The target is a bacterial protein annotated as a dimethyladenosine transferase. The site spans several strands, their neighbouring loops and a helical stretch, and the binder is a 123-residue nanobody.

Target sequence: MSHHQVSRSIVIEAPAEQIFDVLASPRRHPLFDGSGSVRGVVAGPERLSLGATFGMEMRMGLPYRMTNRVVEFEDGRLITWRHMGAHRWRWELEPRSDGTTLVTETFDYSYSGTLLYQLVGAPARNARAIEQTLPRLKRLVEEGTADPEG

Starting nanobody: QVQLQESGGGLVQAGGSLRLSCTASGRTSGIKGMGWFRQAPGKDREFVAAIALRSGRTDNAGSVKGRFTISRDNAKNTVYLQMNSLKPEDTAVYYCAAVVEFPGGGGGYAEYWGQGTQVTVSS

This is the structural model for those sequences.
């Protein structure tokens, strides 16, 4: 099971609660999505909670809508959602003693369909997407903290 | 968004053959791979075979290697499972699955499943 996930981490110079507020705000996801495919939120709450659903507008040549559901939620520490498949996207936040936060994003494909995901190259592709997303999240949080209202 | 329809199941004697078909309809342009899984009564669903639609690369479970062959007809959005030398242990509901790739680190993949087709292998 543990061999069926891809994770990457980054240290963000901000408190975990501040970072989590960004992750829990689906309308801000396009600002840090490293793929360039997430274009907006078409339905859902302003802030996510356990069991919340949110619709996202995606680009796949043509505009496309995808529904997500939050399946794990610990405010300030952990948020996981799933799309229409069994796989999960997990975010874990670990506050550090120096006031920074270790942020880990995981693509977890250890559920049904694992070998099909491997055959189509999903783990490698999503590793690259995570590697683009994490620096964008860091920049968004750290620059937004510096000047929230001028 | 993608619908999968299996066909070709039925009753067959041990040593016989069946060919399953799975046709995808709807928004099929994003399908990257398709495959077959099976579930016998009282057991977990298990992988049987899969094919990457662009490259044609395949993978088979060890228990069916040499007996089952997966193939594709991309023009018909269809994959086939040729099942030869069938054994009573192959009795199960066979499910077709498809994985659709959506771009982005937040998006990932969607998976779709058919309703299943029964294969029964009698002694």
């Amino acid at each position: 099971m543990s061999h069926h996930q891809v994770s990457r981490s980054i240290v963000i110079e901000a408190p975990a609660e501040q970072i989590f507020d960004v992750l829990a705000s689906p309308r801000r996801h396009p600002l840090f999505d490293g793929s360039g495919s997430v274009r907006g939120v078409v339905a859902g709450p302003e802030r996510l909670s356990l069991g919340a659903t949110f619709g996202m507008e995606m680009r796949m040549g043509l505009p496309y809508r995808m529904t997500n559901r939050v399946v794990e939620f610990e405010d300030g520490r952990l948020i996981t959602w799933r799309h229409m498949g069994a796989h999960r996207w997990r975010w874990e936040l670990e506050p550090r003693s120096d006031g920074t936060t270790l942020v880990t994003e995981t693509f977890d494909y250890s559920y049904s369909g694992t070998l099909l995901y491997q055959l189509v190259g999903a783990p490698a592709r999503n590793a690259r997407a995570i590697e683009q997303t994490l620096p964008r999240l860091k920049r968004l949080v750290e620059e937004g903290t510096a000047d929230p209202e001028g | 968004q993608v619908q999968l329809q299996e066909s070709g199941g039925g009753l067959v004697q041990a040593g016989g053959s069946l060919r399953l078909s799975c046709t995808a309809s709807g928004r099929t342009s994003g399908i990257k791979g398709m495959g077959w899984f099976r579930q016998a009564p009282g057991k977990d669903r298990e992988f049987v075979a899969a094919i990457a639609l662009r490259s044609g690369r395949t993978d088979n479970a060890g228990s069916v290697k040499g007996r089952f062959t997966i193939s594709r007809d991309n023009a018909k959005n269809t994959v086939y499972l040729q099942m030869n030398s069938l054994k009573p242990e192959d009795t199960a509901v066979y499910y077709c699955a498809a994985v659709v790739e959506f771009p982005g680190g937040g998006g990932g993949y969607a998976e779709y499943w058919g309703q299943g087709t029964q294969v029964t292998v009698s002694s």

Numbering runs sequentially along each chain, not by an antibody scheme. All structures and outcomes here are computed predictions, not measurements.

At the start, the nanobody's framework, CDR1 and CDR2 rest against target Gly113, Leu115, Leu119 and Val120, while CDR3 stretches from target Tyr64 across Met84 to Arg125.

## Round 1: Y112H

CDR3's Tyr112 packs against target Met84. With Y112H, predicted affinity stays about level, and the starting design remains the running best. Histidine only grazes the methionine, so that packing probably contributes little.

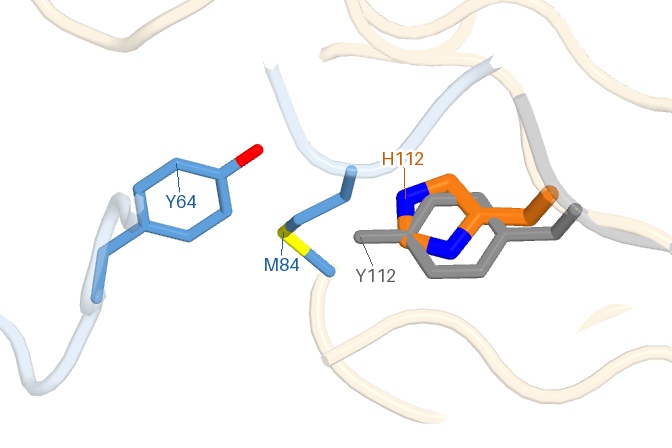
Y112H beside target Tyr64 and Met84, with the old side chain gray, the new one orange and target residues blue. Each close-up shows one of several predicted models, with close polar atoms joined by dashes; the description keeps to bonds found in a majority of the models.

## Round 2: G104S and Y112E

In CDR3, Gly104 brushes target Ser35 and Ser37, and Tyr112 meets target Met84. On this prediction, G104S with Y112E would weaken binding. No reliable pose emerges, and neither edit can be singled out.

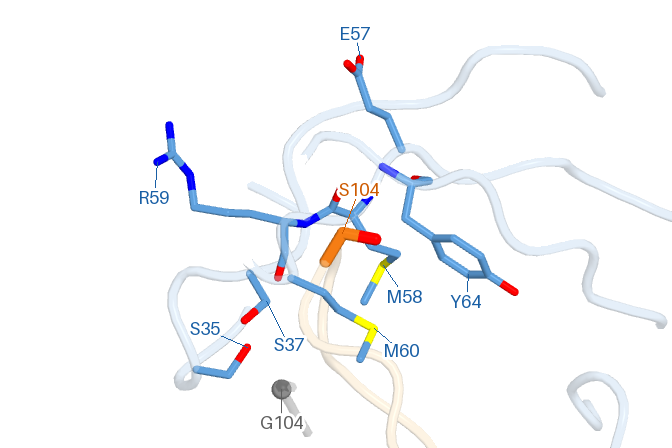
G104S, overlaid on the earlier pose, near target Ser35 and Ser37.

## Round 3: G105T

CDR3's Gly105 lightly touches target Asp33 and Ser35. G105T leaves modelled binding essentially unchanged and is not kept. Threonine merely skims target Gly34, apparently adding nothing useful.

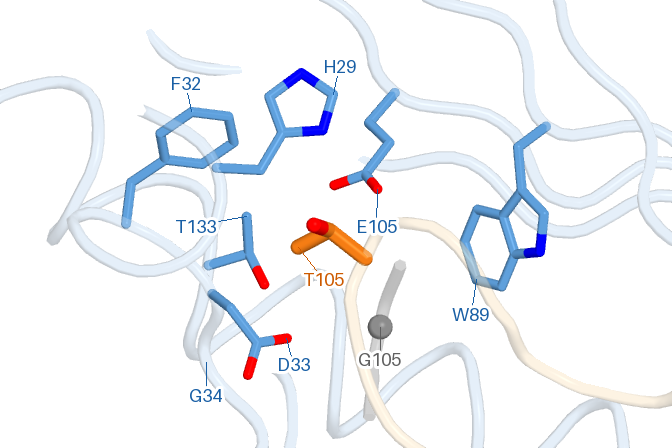
G105T near target Asp33 and Gly34.

## Round 4: G33T and G107H

CDR1's Gly33 grazes target Leu116 and Val120, and CDR3's Gly107 grazes target His83 and Trp89. The G33T and G107H substitutions together reduce predicted affinity. Either position may lack room for a side chain, but the pose is too uncertain to tell.

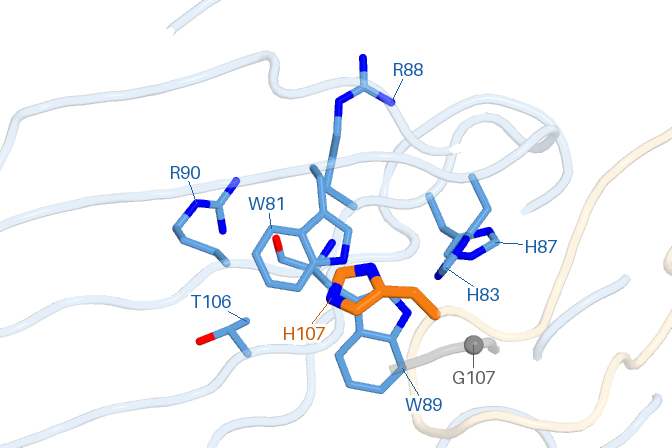
G107H, overlaid on the earlier pose, near target His83 and Trp89.

## Round 5: G33S and G107I

G33S and G107I replace the same two lightly contacting glycines. Computed affinity worsens, again without a dependable pose. Different side chains give a similar result, suggesting that glycine's size or flexibility matters in at least one place.

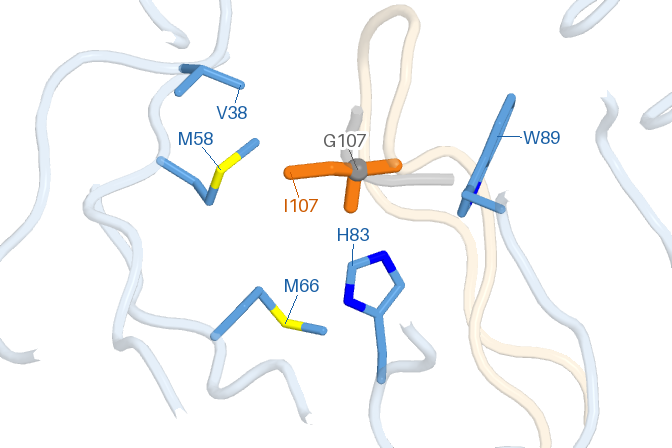
G107I near target Met66, His83 and Trp89.

## Round 6: G106D and G108S

CDR3's Gly106 makes glancing contact with target Asp33, His83 and Trp89, as Gly108 does with target Asn126. With G106D and G108S, predicted affinity improves, and this becomes the running best.

Asp106 packs against target Ala129, despite lying near the like charge of target Asp33, and Ser108 just reaches target Met66. New hydrogen bonds join binder Arg27 to the backbone of target Pro63, and binder Tyr109 to target Arg125. Replacing two glycines may steady the loop, though the edits' shares are unresolved.

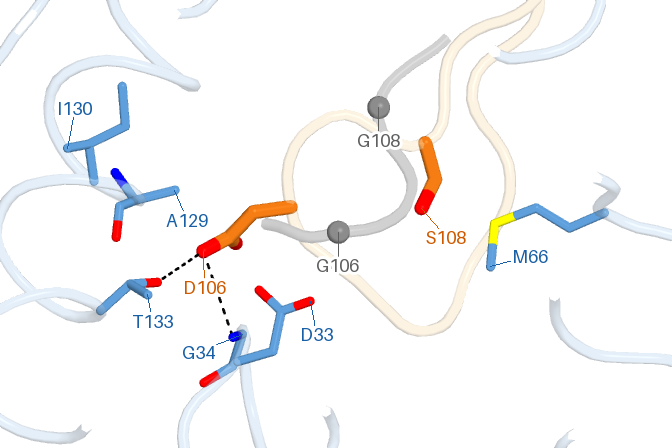
G106D and G108S near target Asp33, Met66 and Ala129, with the old binder overlaid on the new pose.

## Round 7: A50W and E111M

CDR2's Ala50 brushes target Leu116 and Leu119. CDR3's Glu111 lies against target Gly85 and Tyr117 and hydrogen-bonds to target Ser112 and Tyr117. On this prediction, A50W with E111M would make binding far weaker. No pose is trustworthy, but methionine cannot reproduce glutamate's hydrogen bonds, and tryptophan may crowd the target helix.

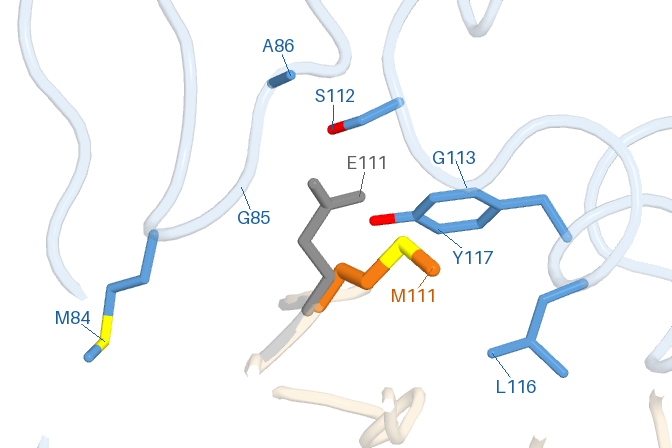
E111M, overlaid on the earlier pose, near target Gly85, Ser112 and Tyr117.

## Round 8: Y109L

CDR3's Tyr109 rests on target Tyr117 and Ala122, hydrogen-bonding to target Arg125 and, through its backbone, target His87. Y109L weakens modelled binding and leaves the pose uncertain. Leucine is hydrophobic too, so the missing ring or hydroxyl probably matters.

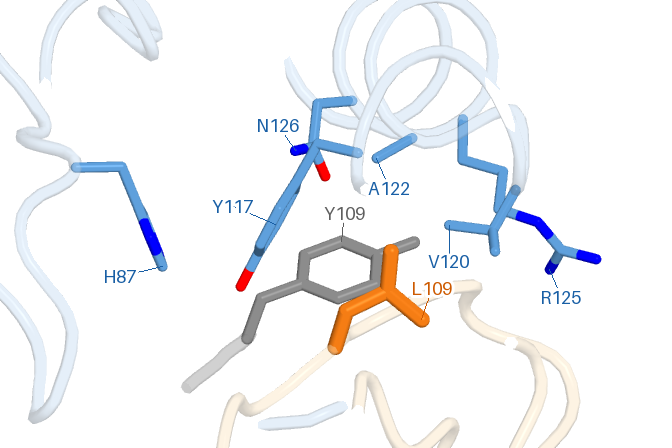
Y109L near target Tyr117, Ala122 and Arg125.

## Round 9: G33S and G107S

Binder Gly33 still grazes target Leu116 and Val120, while Gly107's backbone now hydrogen-bonds to target Asn126. The G33S and G107S substitutions sharply reduce predicted affinity, with no settled pose. Even serines are costly, which strengthens the case for at least one of these glycines.

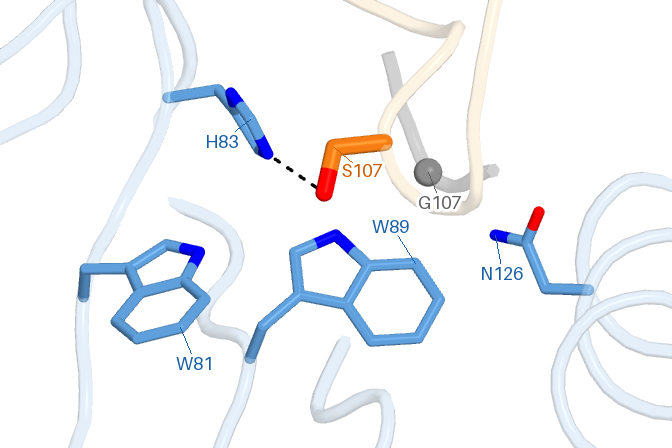
G107S near target His83, Trp89 and Asn126.

## Round 10: E101R

CDR3's Glu101 packs against target Arg125 and forms a salt bridge with it. E101R reverses the charge. Computed affinity improves, and the edit joins the running best.

Arg101 still packs against target Arg125, despite their shared charge. Binder Asp106 gains packing with target Trp89, and binder Tyr109 with target Arg125, while binder Arg27 loses its bond to target Pro63. Arginines can stack, and better packing nearby may outweigh the repulsion, but the contacts do not fully explain the gain.

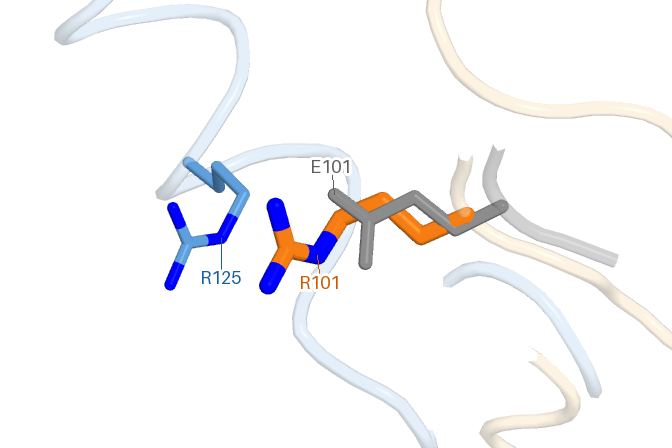
E101R beside target Arg125.

## Round 11: G105P and S108G

In CDR3, Gly105 skims target Asp33 and Ser35, and Ser108 skims target His83. With G105P and the reversion S108G, expected affinity rises above the running best, and both are carried forward.

Pro105 nestles against target Val38 and Met66, while Gly108 makes only light contacts. Binder Pro103 gains a backbone hydrogen bond to target Tyr64. Binder Asp106 trades a bond to target Thr133 for one to target Trp81 and a backbone bond to target Trp89. Proline plausibly covers a hydrophobic patch and stiffens the loop, though the restored glycine may also help.

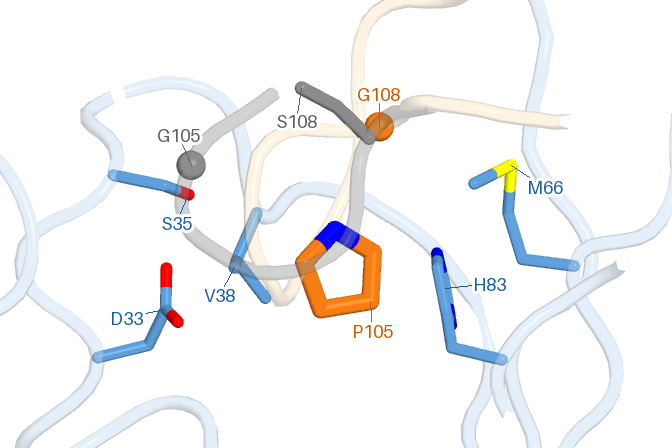
G105P and S108G near target Val38, Met66 and His83, with the old binder overlaid on the new pose.

## Round 12: A50R and D106S

Binder Ala50 sits lightly by target Leu116 and Leu119. Binder Asp106 packs against target His83 and Trp89 and bonds to target Trp81, close to the target's acidic Asp33 and Glu105. On this prediction, A50R with D106S would make binding much weaker. No clear pose remains. A bulky charge beside the leucines could be responsible, as could losing aspartate's contacts.

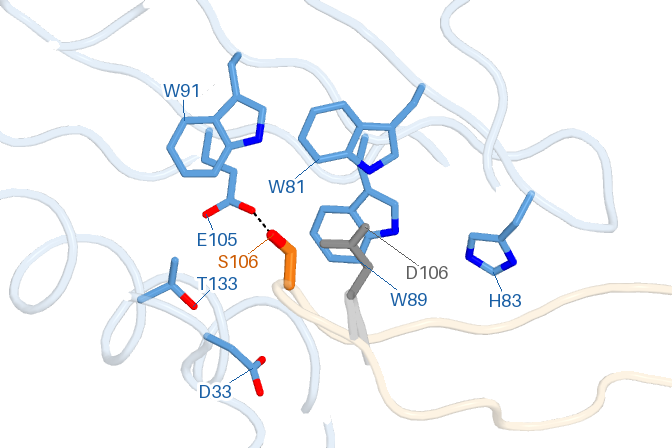
D106S near target Trp81, His83 and Trp89.

## Round 13: R57V

CDR2's Arg57 lies along target Leu119 and hydrogen-bonds to its backbone. R57V weakens predicted binding. Valine scarcely reaches the leucine, and its side chain cannot make that bond, which likely contributes. CDR3 also rearranges, losing contacts that include Asp106's bond to target Trp81.

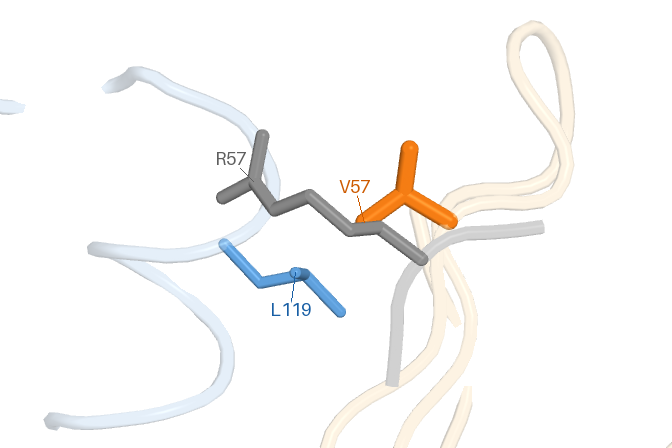
R57V beside target Leu119.

## Round 14: A110G

CDR3's Ala110 presses against target Met84. The A110G substitution greatly reduces modelled affinity, and no reliable pose is found. Removing the methyl probably costs both packing and backbone restraint.

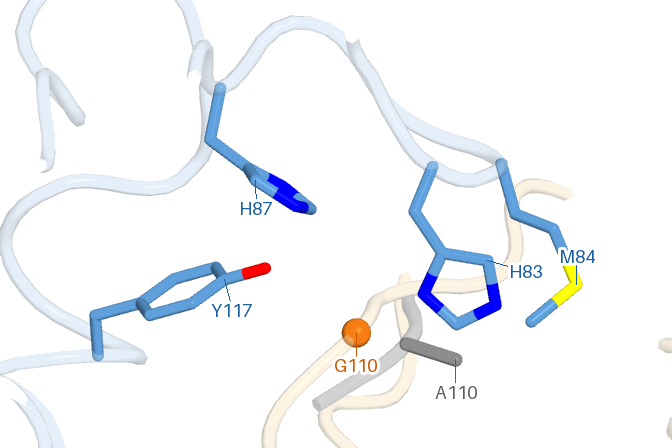
A110G near target Met84 and Tyr117.

## Round 15: G104R

G104R adds a long, positive side chain where the binder's backbone hydrogen-bonds to target Ser35. Computed affinity falls steeply. Arg104 forms salt bridges with target Asp33 and Glu105 and packs against target Ser35 and Trp89. However, binder Pro103 loses its bond to target Tyr64, and Pro105 its packing with target Met66. The new bridges apparently cannot repay the disturbed loop fit.

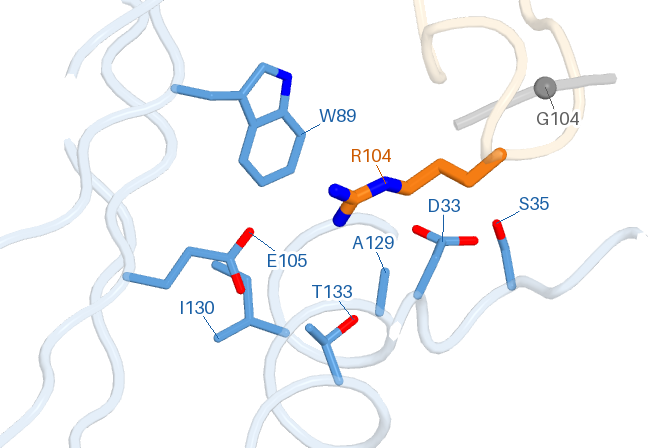
G104R near target Asp33, Ser35, Trp89 and Glu105.

## Round 16: R54S and R57V

In CDR2, Arg54 has no consistent target contact, while Arg57 holds target Leu119. With R54S and R57V, predicted affinity drops below the running best. Val57 does pack against the leucine here, but the hydrogen bond is absent and CDR3 rearranges as in round 13. R57V could therefore account for the loss.

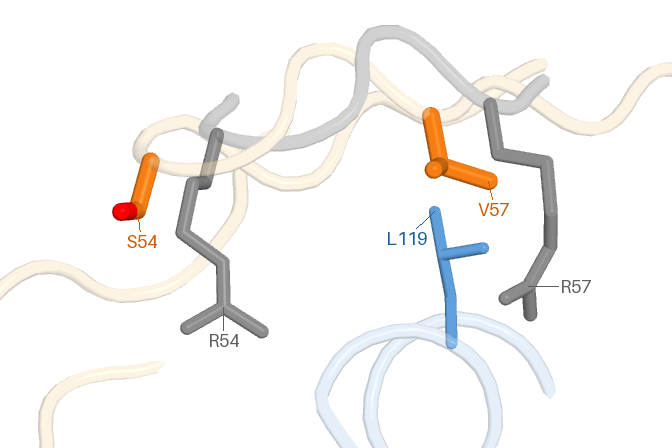
R57V and R54S, shown with target Leu119.

## Round 17: A110T and E111A

Binder Ala110 rests on target Met84. Binder Glu111 hydrogen-bonds to target Ser112 and Tyr117 and to the backbones of target Met84 and Ala86. On this prediction, A110T with E111A would make binding far weaker. The pose is unresolved, but alanine cannot supply glutamate's side-chain bonds, and branched threonine may fit poorly.

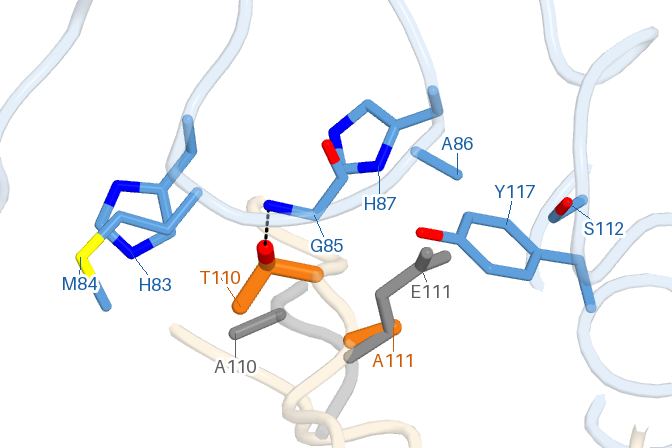
E111A and A110T near target Met84, Ala86, Ser112 and Tyr117.

## Round 18: K32L and P105S

CDR1's Lys32 packs against target Val120, and CDR3's Pro105 against target Val38 and Met66. K32L with P105S severely weakens modelled binding. Leu32 keeps its contact, but Ser105 finds no steady partner. The pose shifts, breaking the bonds from binder Asp106 to target Trp81 and binder Glu111 to target Met84. Losing proline is the likelier cause, though it is not isolated.

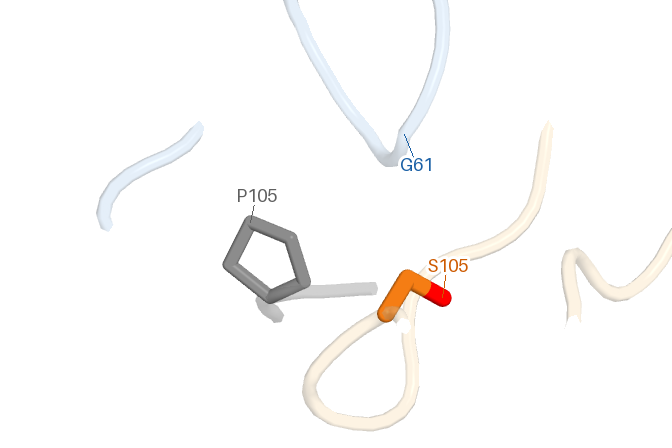
P105S with target Gly61, the old binder overlaid on the new pose.

## The resulting design

The overall best design comes from round 11: QVQLQESGGGLVQAGGSLRLSCTASGRTSGIKGMGWFRQAPGKDREFVAAIALRSGRTDNAGSVKGRFTISRDNAKNTVYLQMNSLKPEDTAVYYCAAVVRFPGPDGGYAEYWGQGTQVTVSS

It carries E101R, G105P and G106D, with position 108 back to glycine. It is predicted to bind far better than the start, with moderate confidence in the modelled interface.

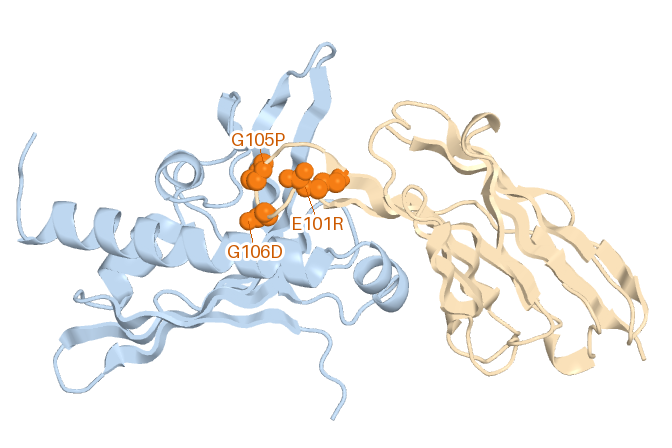
The final complex, with the target pale blue, the binder pale orange and side chains that differ from the start as orange spheres.

## What this target wants

The predictions favor a closely fitted CDR3: Pro105 against target Val38 and Met66, and Asp106 among target Trp81, His83 and Trp89. Further along the binder, they favor aromatic Tyr109, the methyl of Ala110 against target Met84, and Glu111 as a hydrogen-bond acceptor for target Ser112 and Tyr117. On the helical side, they prefer long arginines at binder positions 57 and 101, reaching target Leu119 and Arg125 respectively.

They argue against shortening binder residues 57, 109 or 110. On the evidence of paired edits only, they also discourage bulk at binder position 50 and replacing Gly33 and Gly107 together. Charge matching alone is a poor guide: the predictions favor giving up the salt bridge at binder position 101, and keeping glycine at 104 over an arginine that forms new ones.